# Reshaping a nanobody against a bacterial protein

The target is a bacterial protein annotated as a large polyvalent protein associated domain-containing protein, of which this sequence may be a single domain. The site spans a helix, several strands and nearby loops, mixing exposed aromatic and other nonpolar side chains with acidic ones.

Target sequence: MTLNHVQERLINELMDYARKEYPEIRLGEITDSPSSSDHVWVIIKGIDWDDDDRVTDFTEYMSGKQEDVLVEYGYPISLMPVSMQ

Starting nanobody: QVQLVESGGGLVQAGGSLRLSCVVSGSISRVYNVGWYRQAPGKQRELVAAIDSYGYTLYVDSVKGRFTISKDNAKKTVYLQMNSLKPEDTADYFCNLIFSNGGVQRVWGQGTQVTVSS

In silico complex, binder last:
């Protein structure tokens, strides 16, 4: 998968924002769009995905910042807390 | 209350195909993603594939090129097309939905068993 420099910077900013509340997370795989869509999924390791509260709290914490990035920059980027050790 | 019902599992020979369905019922304000997970006996549940509200898909390496996740919003159904099945694909397959109705929640289906014989 090839990202442009803006997407790389935005992913780093999202990771920095996430680490303020979830310092244990690690960057995992970044998935490609199957078409001309710009949406990027960033796999996050280090969240106990069996912990429903932690997964849903992470999703809620990130949702606003991810929407801000979409509105301001036009890049849909989602951090996904899946259990892919 | 939001519920997920999986169907389409069964016994199939290696090299065969199955299509799993996950029907979503209930009112939902926002969907974040729907995922298919699987659990073999004695193992932890693992992600297989996921699709978000924009149609982006994610697959684990072991199923890339063989499995396809898709959705039909009109039917509130998410599908997992499984081709070129292998004995190591044998597991209970679960649908998982992360959604919001005022707060973010996660719900699981009951599972559907897939058994691949050699």
């Amino acid at each position: 998968m090839t990202l442009n420099h803006v997407q790389e910077r935005l992913i780093n900013e999202l990771m920095d924002y996430a680490r303020k509340e979830y310092p244990e997370i690690r960057l995992g795989e970044i998935t490609d769009s199957p078409s001309s869509s710009d949406h990027v999924w960033v796999i996050i390791k280090g969240i106990d995905w069996d912990d429903d509260d932690r997964v849903t709290d992470f999703t809620e914490y990130m949702s606003g910042k991810q929407e801000d990035v979409l509105v301001e920059y036009g890049y849909p980027i989602s951090l996904m807390p899946v259990s892919m050790q | 209350q939001v519920q997920l019902v999986e169907s389409g599992g069964g016994l199939v020979q290696a090299g065969g195909s199955l299509r799993l369905s996950c029907v979503v019922s209930g009112s939902i304000s926002r969907v974040y993603n729907v995922g298919w997970y699987r659990q073999a006996p004695g193992k932890q549940r693992e992600l297989v594939a996921a699709i978000d509200s924009y149609g982006y898909t994610l697959y684990v390496d072991s199923v890339k090129g063989r499995f396809t996740i898709s959705k039909d919003n009109a039917k509130k159904t998410v599908y997992l097309q499984m081709n070129s099945l292998k004995p190591e694909d044998t597991a209970d397959y679960f649908c998982n939905l992360i959604f919001s109705n005022g707060g973010v929640q996660r719900v699981w289906g009951q599972g559907t068993q897939v058994t691949v014989s050699s």

All structures here are modeled, so every effect on binding is a prediction, not a measurement. Residues are numbered sequentially along each chain, without an antibody numbering scheme. Substitutions are always in the binder, and each step is built on and compared with the incumbent, the best design so far.

1. Would passing over V104K mean missing a better binder? No, predicted binding declines. The binder's Val104, in CDR3, rests against Thr56, Thr59 and Glu60 on the target's helix. Lysine might seem a natural partner for that glutamate, but the variant has no reliable docked arrangement. A compact, nonpolar side chain probably fits this surface better.

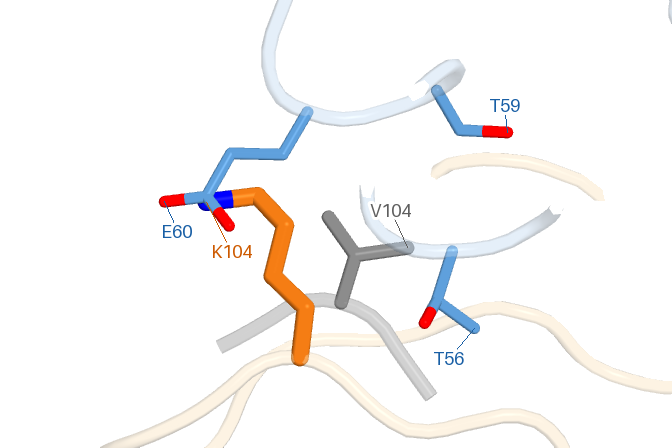
V104K beside the target's Thr56, Thr59 and Glu60, with the old side chain gray, the new one orange and target residues blue. The close-ups each come from a single predicted structure, whose polar contacts are dashed; the description keeps to bonds found in a majority of the models.

2. Would Y56W strengthen the binder's grip? No, predicted binding stays roughly where it was. Tyr56 in CDR2 lies against the target's Ser33, His39 and Trp41 and hydrogen bonds to the His39 backbone. Tryptophan keeps those neighbors, still bonds to His39 and also reaches the target's Asp32. The larger ring fits without a clear benefit, so tyrosine stays.

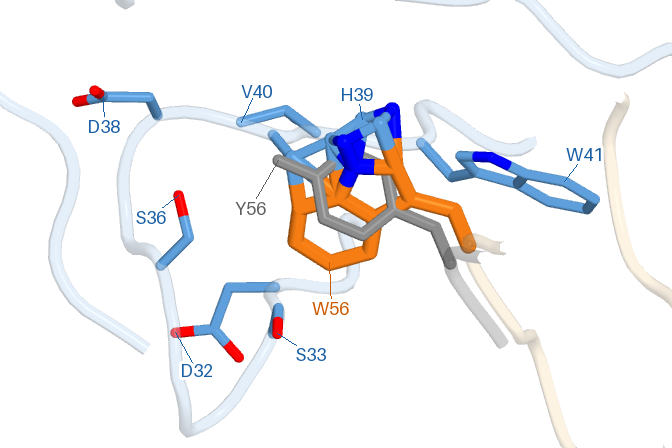
Y56W near the target's Asp32, Ser33, His39 and Trp41.

3. Does D52W+L58F+R106G make this a weaker binder? Yes, it is predicted to be weaker. The binder's Asp52 and Leu58, in CDR2, both touch the target's Trp41, while Arg106 in CDR3 engages the target's Trp49, Val55 and Asp52. With all three replaced, the binder cannot be placed with confidence, and no single substitution can be blamed.

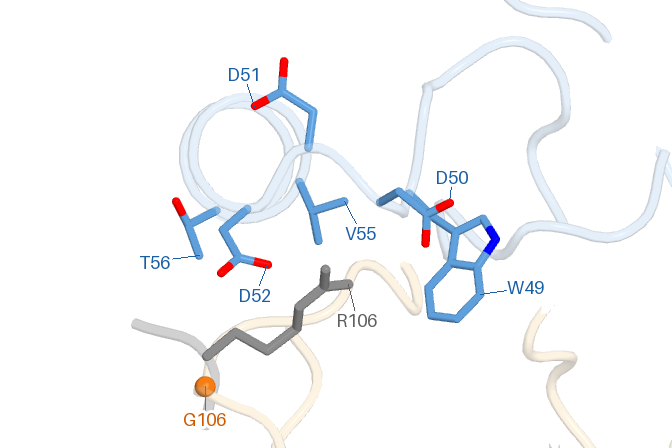
R106G, overlaid on the earlier design's pose, near the target's Trp49, Asp52 and Val55.

4. Would skipping R30Q cost us a better binder? No, it is expected to bind about the same. Arg30 in CDR1 forms a salt bridge with the target's Glu67, whereas glutamine finds no lasting partner. That ion pair seems to contribute little, as is common where water competes for the charges. The incumbent keeps its arginine.

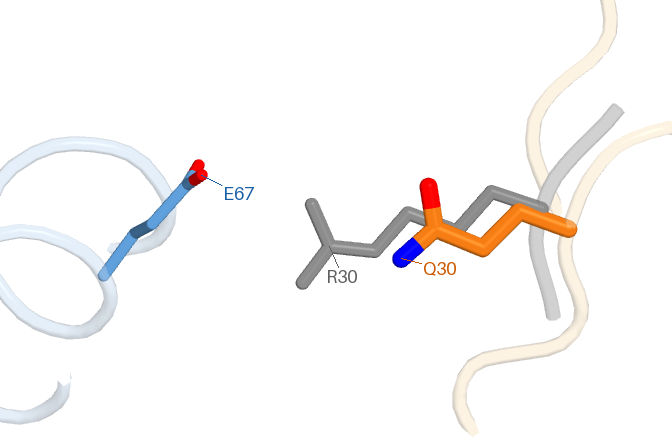
R30Q and the target's Glu67.

5. Would D52Q tighten the hold on the target? No, the modeled grip weakens. The binder's Asp52 sits against the target's Trp41 and hydrogen bonds to it. Glutamine is longer and neutral, and leaves the binding mode uncertain. This spot may need aspartate's short reach, its charge or both.

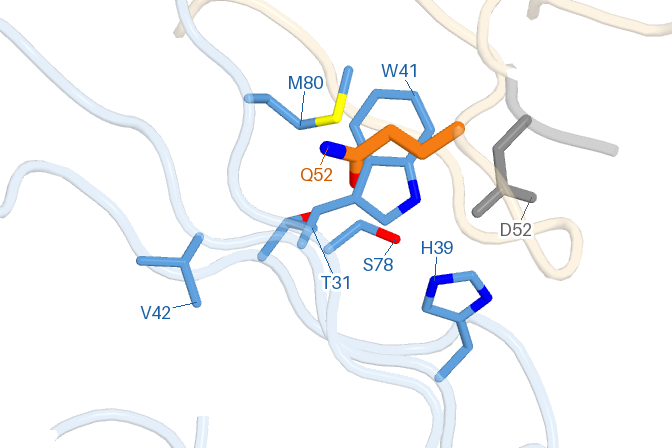
D52Q, overlaid on the earlier design's pose, near the target's His39, Trp41 and Ser78.

6. Does V104H weaken binding? Yes, according to the prediction. Histidine puts a polar ring where valine meets the target's Thr56, Thr59 and Glu60, and no convincing complex emerges. As with lysine, the likely trouble is extra bulk and polarity against the helix.

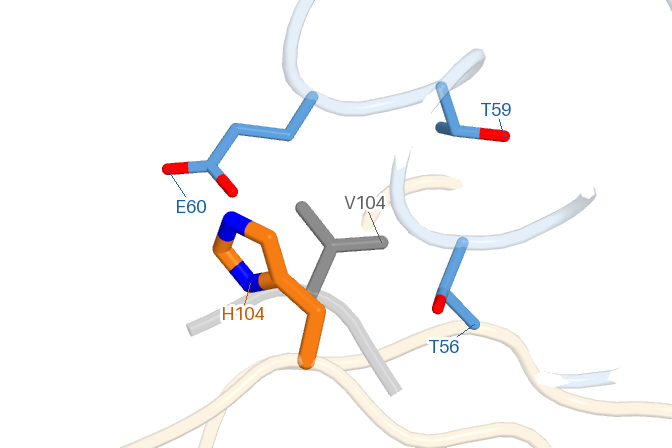
V104H beside the target's Thr56, Thr59 and Glu60.

7. Would leaving out R106M mean missing a better binder? Yes, it is predicted to bind far better, and it becomes the incumbent. Arginine made a salt bridge with the target's Asp52 and a hydrogen bond to the Trp49 backbone. Methionine gives up both but nestles against the target's Trp49, Asp52 and Val55, suggesting that nonpolar fit matters more here than charge pairing. Elsewhere, the binder's framework residues Tyr37 and Arg45 reach the target's Met84, Tyr37 bonds to the Val82 backbone, and Arg30 loses its salt bridge.

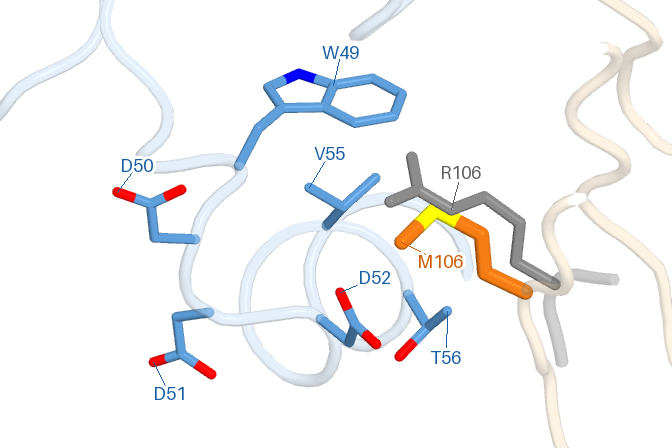
R106M near the target's Trp49, Asp52 and Val55.

8. Would N33Y strengthen the interaction? No, predicted binding weakens. Asn33 in CDR1 touches the target's Met80, and tyrosine extends that contact to Val82. The binder also regains the Arg30 salt bridge and picks up contacts with the target's Ser78 and Leu70, while its Tyr56 loses the bond to the His39 backbone. These changes do not clearly explain the decline.

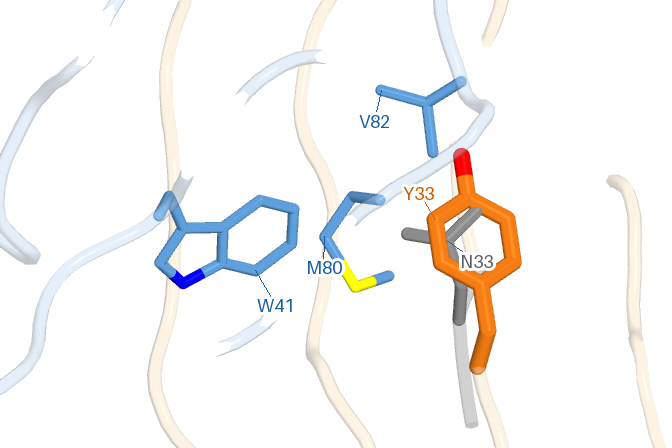
N33Y near the target's Trp41, Met80 and Val82.

9. Does I51R+Y56R+V104N loosen the binder's hold? Yes, the predicted hold is far weaker. The binder's Ile51 only grazes the target's Trp41, but Tyr56 covers Ser33, Pro34, His39 and Trp41, and Val104 meets the helix. Charged or polar replacements at all three leave no dependable pose, and their separate effects cannot be untangled.

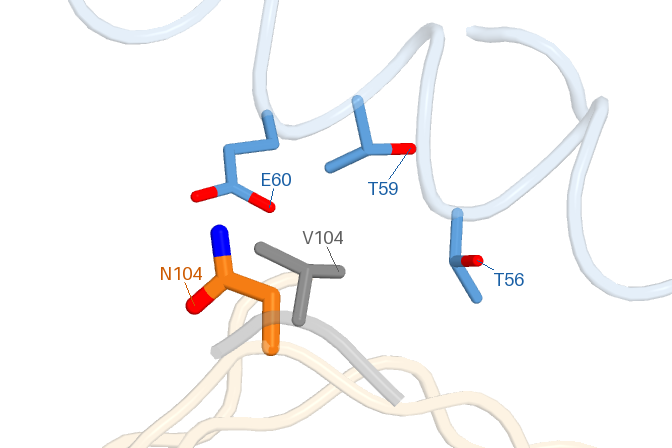
V104N, overlaid on the earlier design's pose, beside the target's Thr56, Thr59 and Glu60.

10. Would setting aside L58F mean overlooking a better binder? Yes, predicted binding improves, and this is the new incumbent. Leu58 touches Trp41 and Ile43 on the target's strands. Phenylalanine keeps both and spreads to Glu29 and Thr31. Its broad, flat ring probably covers this surface better, outweighing the loss of the binder's Tyr56 bond to the His39 backbone. The same substitution was part of step 3, where its companions apparently masked any benefit.

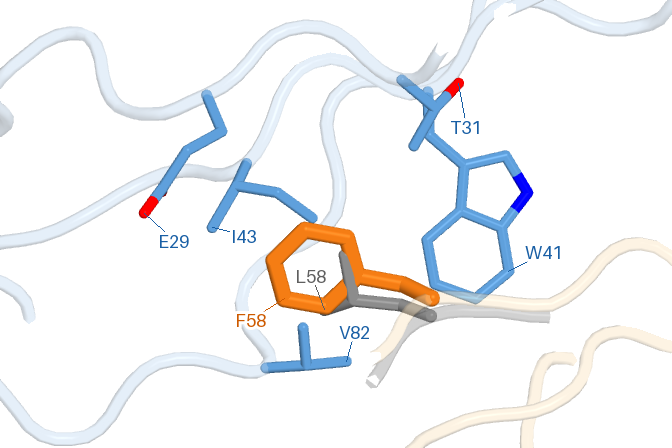
L58F near the target's Glu29, Thr31, Trp41 and Ile43.

11. Would Y32F+Y56F+T57P firm up the grip? No, the computed grip is weaker. In CDR1, Phe32 keeps the target's Thr59 and adds Ser63. In CDR2, Phe56 adds the target's Ser33 and Ser36 to His39, and Pro57 makes a backbone hydrogen bond to Ser33 where threonine had no stable contact. However, the binder's Tyr37 and Arg45 lose their hold on the target's Val82 and Met84 region, which may offset these gains.

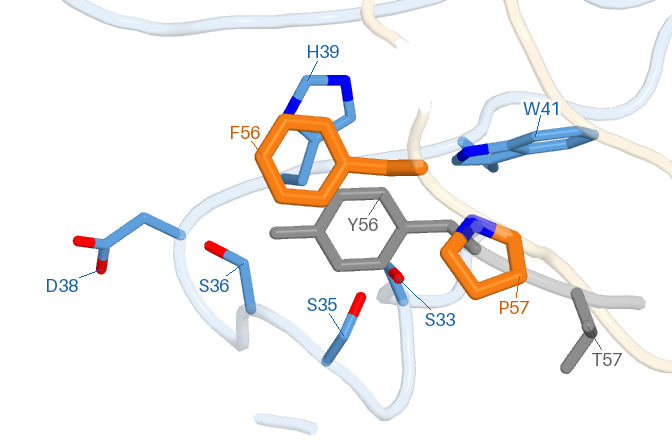
Y56F+T57P near the target's Ser33, Ser36 and His39.

12. Does Y32F+N33Y+Y56F make for a weaker binder? Yes, far weaker in the prediction. Phe32 still touches the target's Thr59, Tyr33 adds Trp41 to Met80, and Phe56 adds Ser33 and Trp41 to His39. The framework again lets go of the target's Val82 and Met84, but that also happened in step 11, so it hardly accounts for the size of this drop.

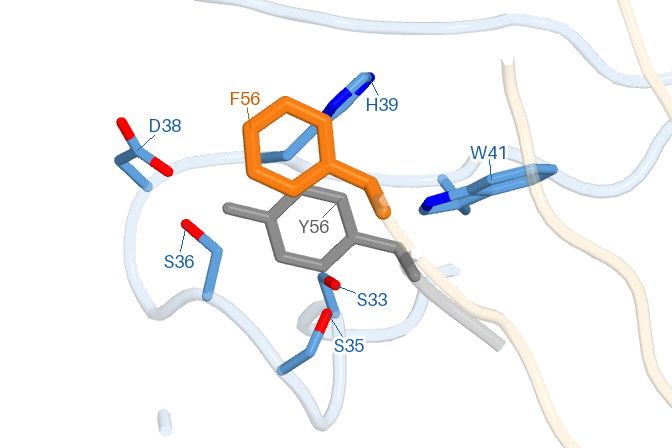
Y56F near the target's Ser33, His39 and Trp41.

13. Would dropping T57P mean missing a better binder? No, on its own it lowers predicted binding. Unlike threonine, proline engages the target, bonding through its backbone to Ser33 and leaning on Ser35. The framework contacts with the target's Val82 and Met84 disappear once more. Proline restricts the backbone, and may shift the binder in a way the surrounding residues do not compensate for.

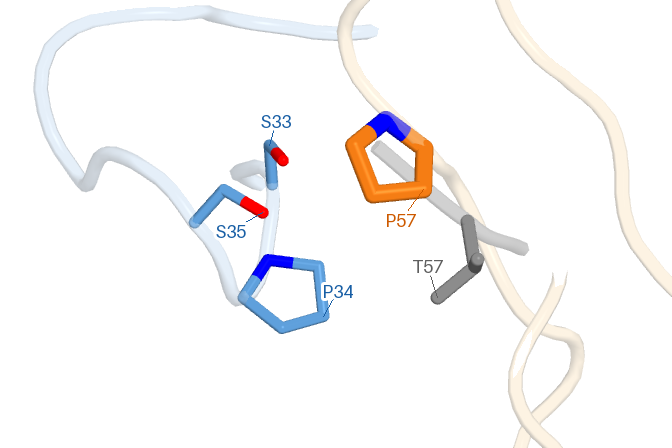
T57P beside the target's Ser33, Pro34 and Ser35.

14. Would M106I strengthen the grip? No, the predicted grip is far weaker. In the incumbent, Met106 lies against the target's Trp49 and Asp52. Isoleucine keeps Trp49 but meets Val55 and Thr56 in place of Asp52, and the binder's Tyr37 loses the target's Trp49, Val82 and Met84. Being nonpolar is apparently not enough, and branching near the backbone may spoil the fit.

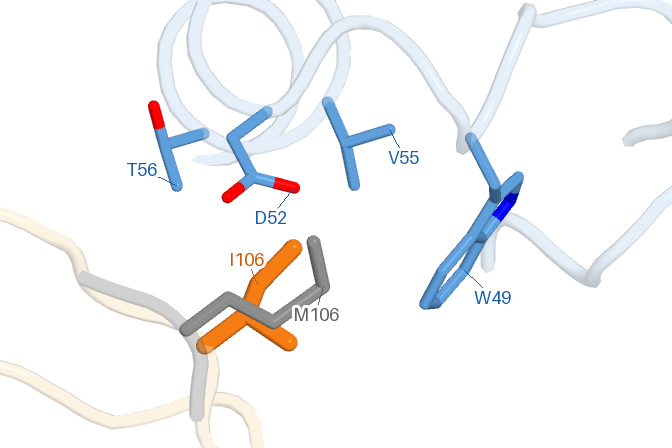
M106I near the target's Trp49, Asp52, Val55 and Thr56.

15. Does M106W weaken the interaction? Yes, and the predicted loss is large. With tryptophan replacing the methionine beside the target's Trp49 and Asp52, the model settles on no trustworthy arrangement. A wide, rigid ring is probably too much for a space that suits a slender chain.

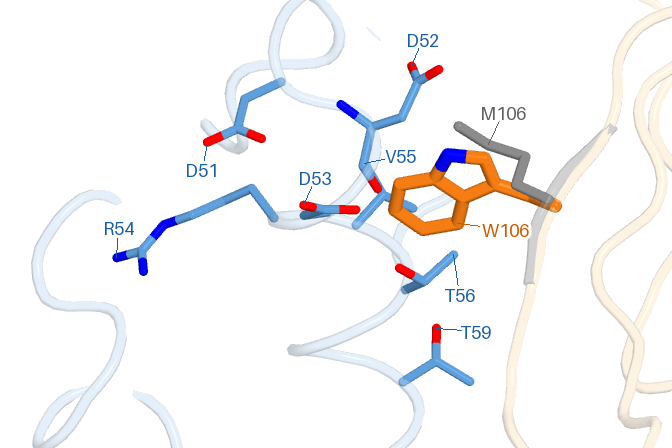
M106W, overlaid on the earlier design's pose, near the target's Asp52, Val55 and Thr56.

16. Would omitting M106R cost us a better binder? No, predicted binding falls sharply. Restoring the original arginine, now alongside the binder's Phe58, gives no credible pose in place of methionine's contacts with the target's Trp49 and Asp52. This agrees with step 7: despite the acidic loop nearby, the position seems to prefer a flexible, uncharged side chain.

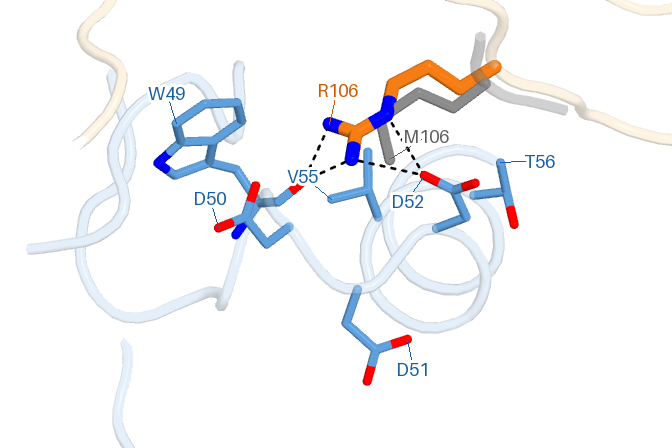
M106R near the target's Trp49, Asp50, Asp51 and Asp52.

17. Would N33Y+Y56F+T57P strengthen binding? Yes, it is predicted to, and the trio joins the incumbent. Where asparagine touched only the target's Met80, Tyr33 also meets Trp41, Thr59 and Pro81 and hydrogen bonds to the Leu79 backbone. Phe56 adds the target's Ser35 and Ser36 to His39. Pro57 rests on Pro34 and Ser35, with backbone bonds to Ser33 and Trp41. The binder's Tyr37 trades the target's Trp49, Val82 and Met84 for a bond to the Ser83 backbone, so those framework contacts are not indispensable. N33Y and T57P each hurt when tried alone, which suggests the substitutions depend on one another, and none can take sole credit.

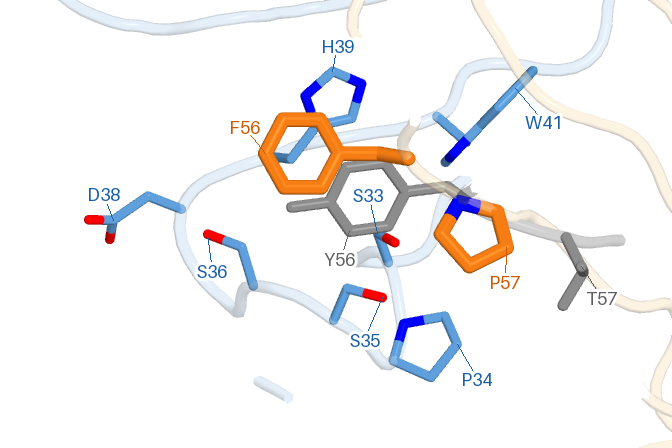
Y56F+T57P near the target's Ser33, Pro34, Ser35, Ser36, His39 and Trp41.

18. Does I98Q make this a weaker binder? Yes, it is expected to be far weaker. Ile98 in CDR3 sits against the target's Thr59, and glutamine hydrogen bonds to it instead. The binder's Val104 gains a backbone bond to the target's Thr56, but Tyr33 loses Pro81 and Tyr37 loses its Ser83 bond. The new hydrogen bonds probably cannot repay the cost of putting a polar amide where nonpolar packing was.

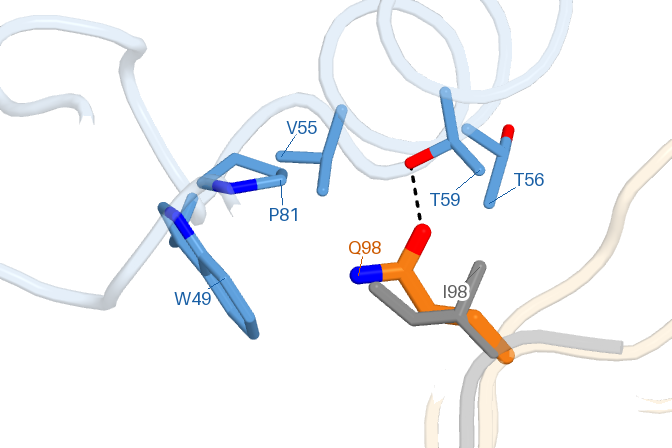
I98Q near the target's Trp49, Thr59 and Pro81.

The best design is the one from step 17, carrying N33Y+Y56F+T57P+L58F+R106M. Its modeled interface is confident, and it is predicted to bind far better than the starting nanobody.

Final sequence: QVQLVESGGGLVQAGGSLRLSCVVSGSISRVYYVGWYRQAPGKQRELVAAIDSYGFPFYVDSVKGRFTISKDNAKKTVYLQMNSLKPEDTADYFCNLIFSNGGVQMVWGQGTQVTVSS

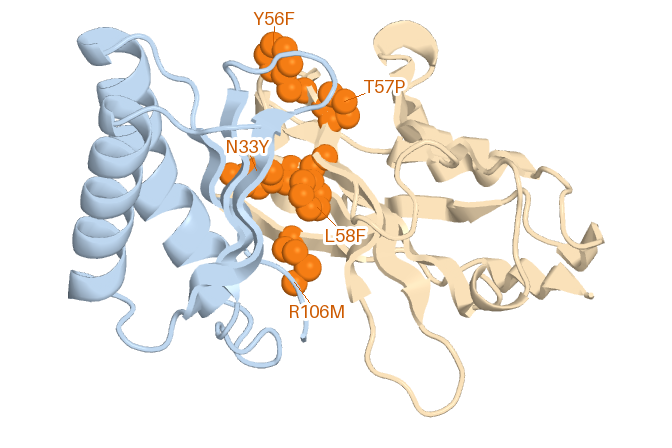
The whole final complex, with the target pale blue, the binder pale orange and side chains that differ from the start as orange spheres.

So what does this target want? Beside its Trp49, the predictions favor a slender, uncharged methionine at binder position 106, over arginine, isoleucine or tryptophan. Against the helix around its Thr59, they favor the nonpolar Ile98 and Val104. Around its Trp41, they favor a flat phenylalanine at binder position 58 and a short aspartate at 52. The binder's Tyr33, Phe56 and Pro57 are favored as a set, with the tyrosine reaching the target's Met80 strand and the other two fitting the stretch from Ser33 to His39.

The predictions argue against bulky or polar replacements at binder positions 98 and 104, and against introducing Tyr33 or Pro57 alone. They also give little reason to chase the target's acidic residues with positive charges: the Arg30 salt bridge is dispensable, and the largest predicted gain comes from giving up the one made by Arg106.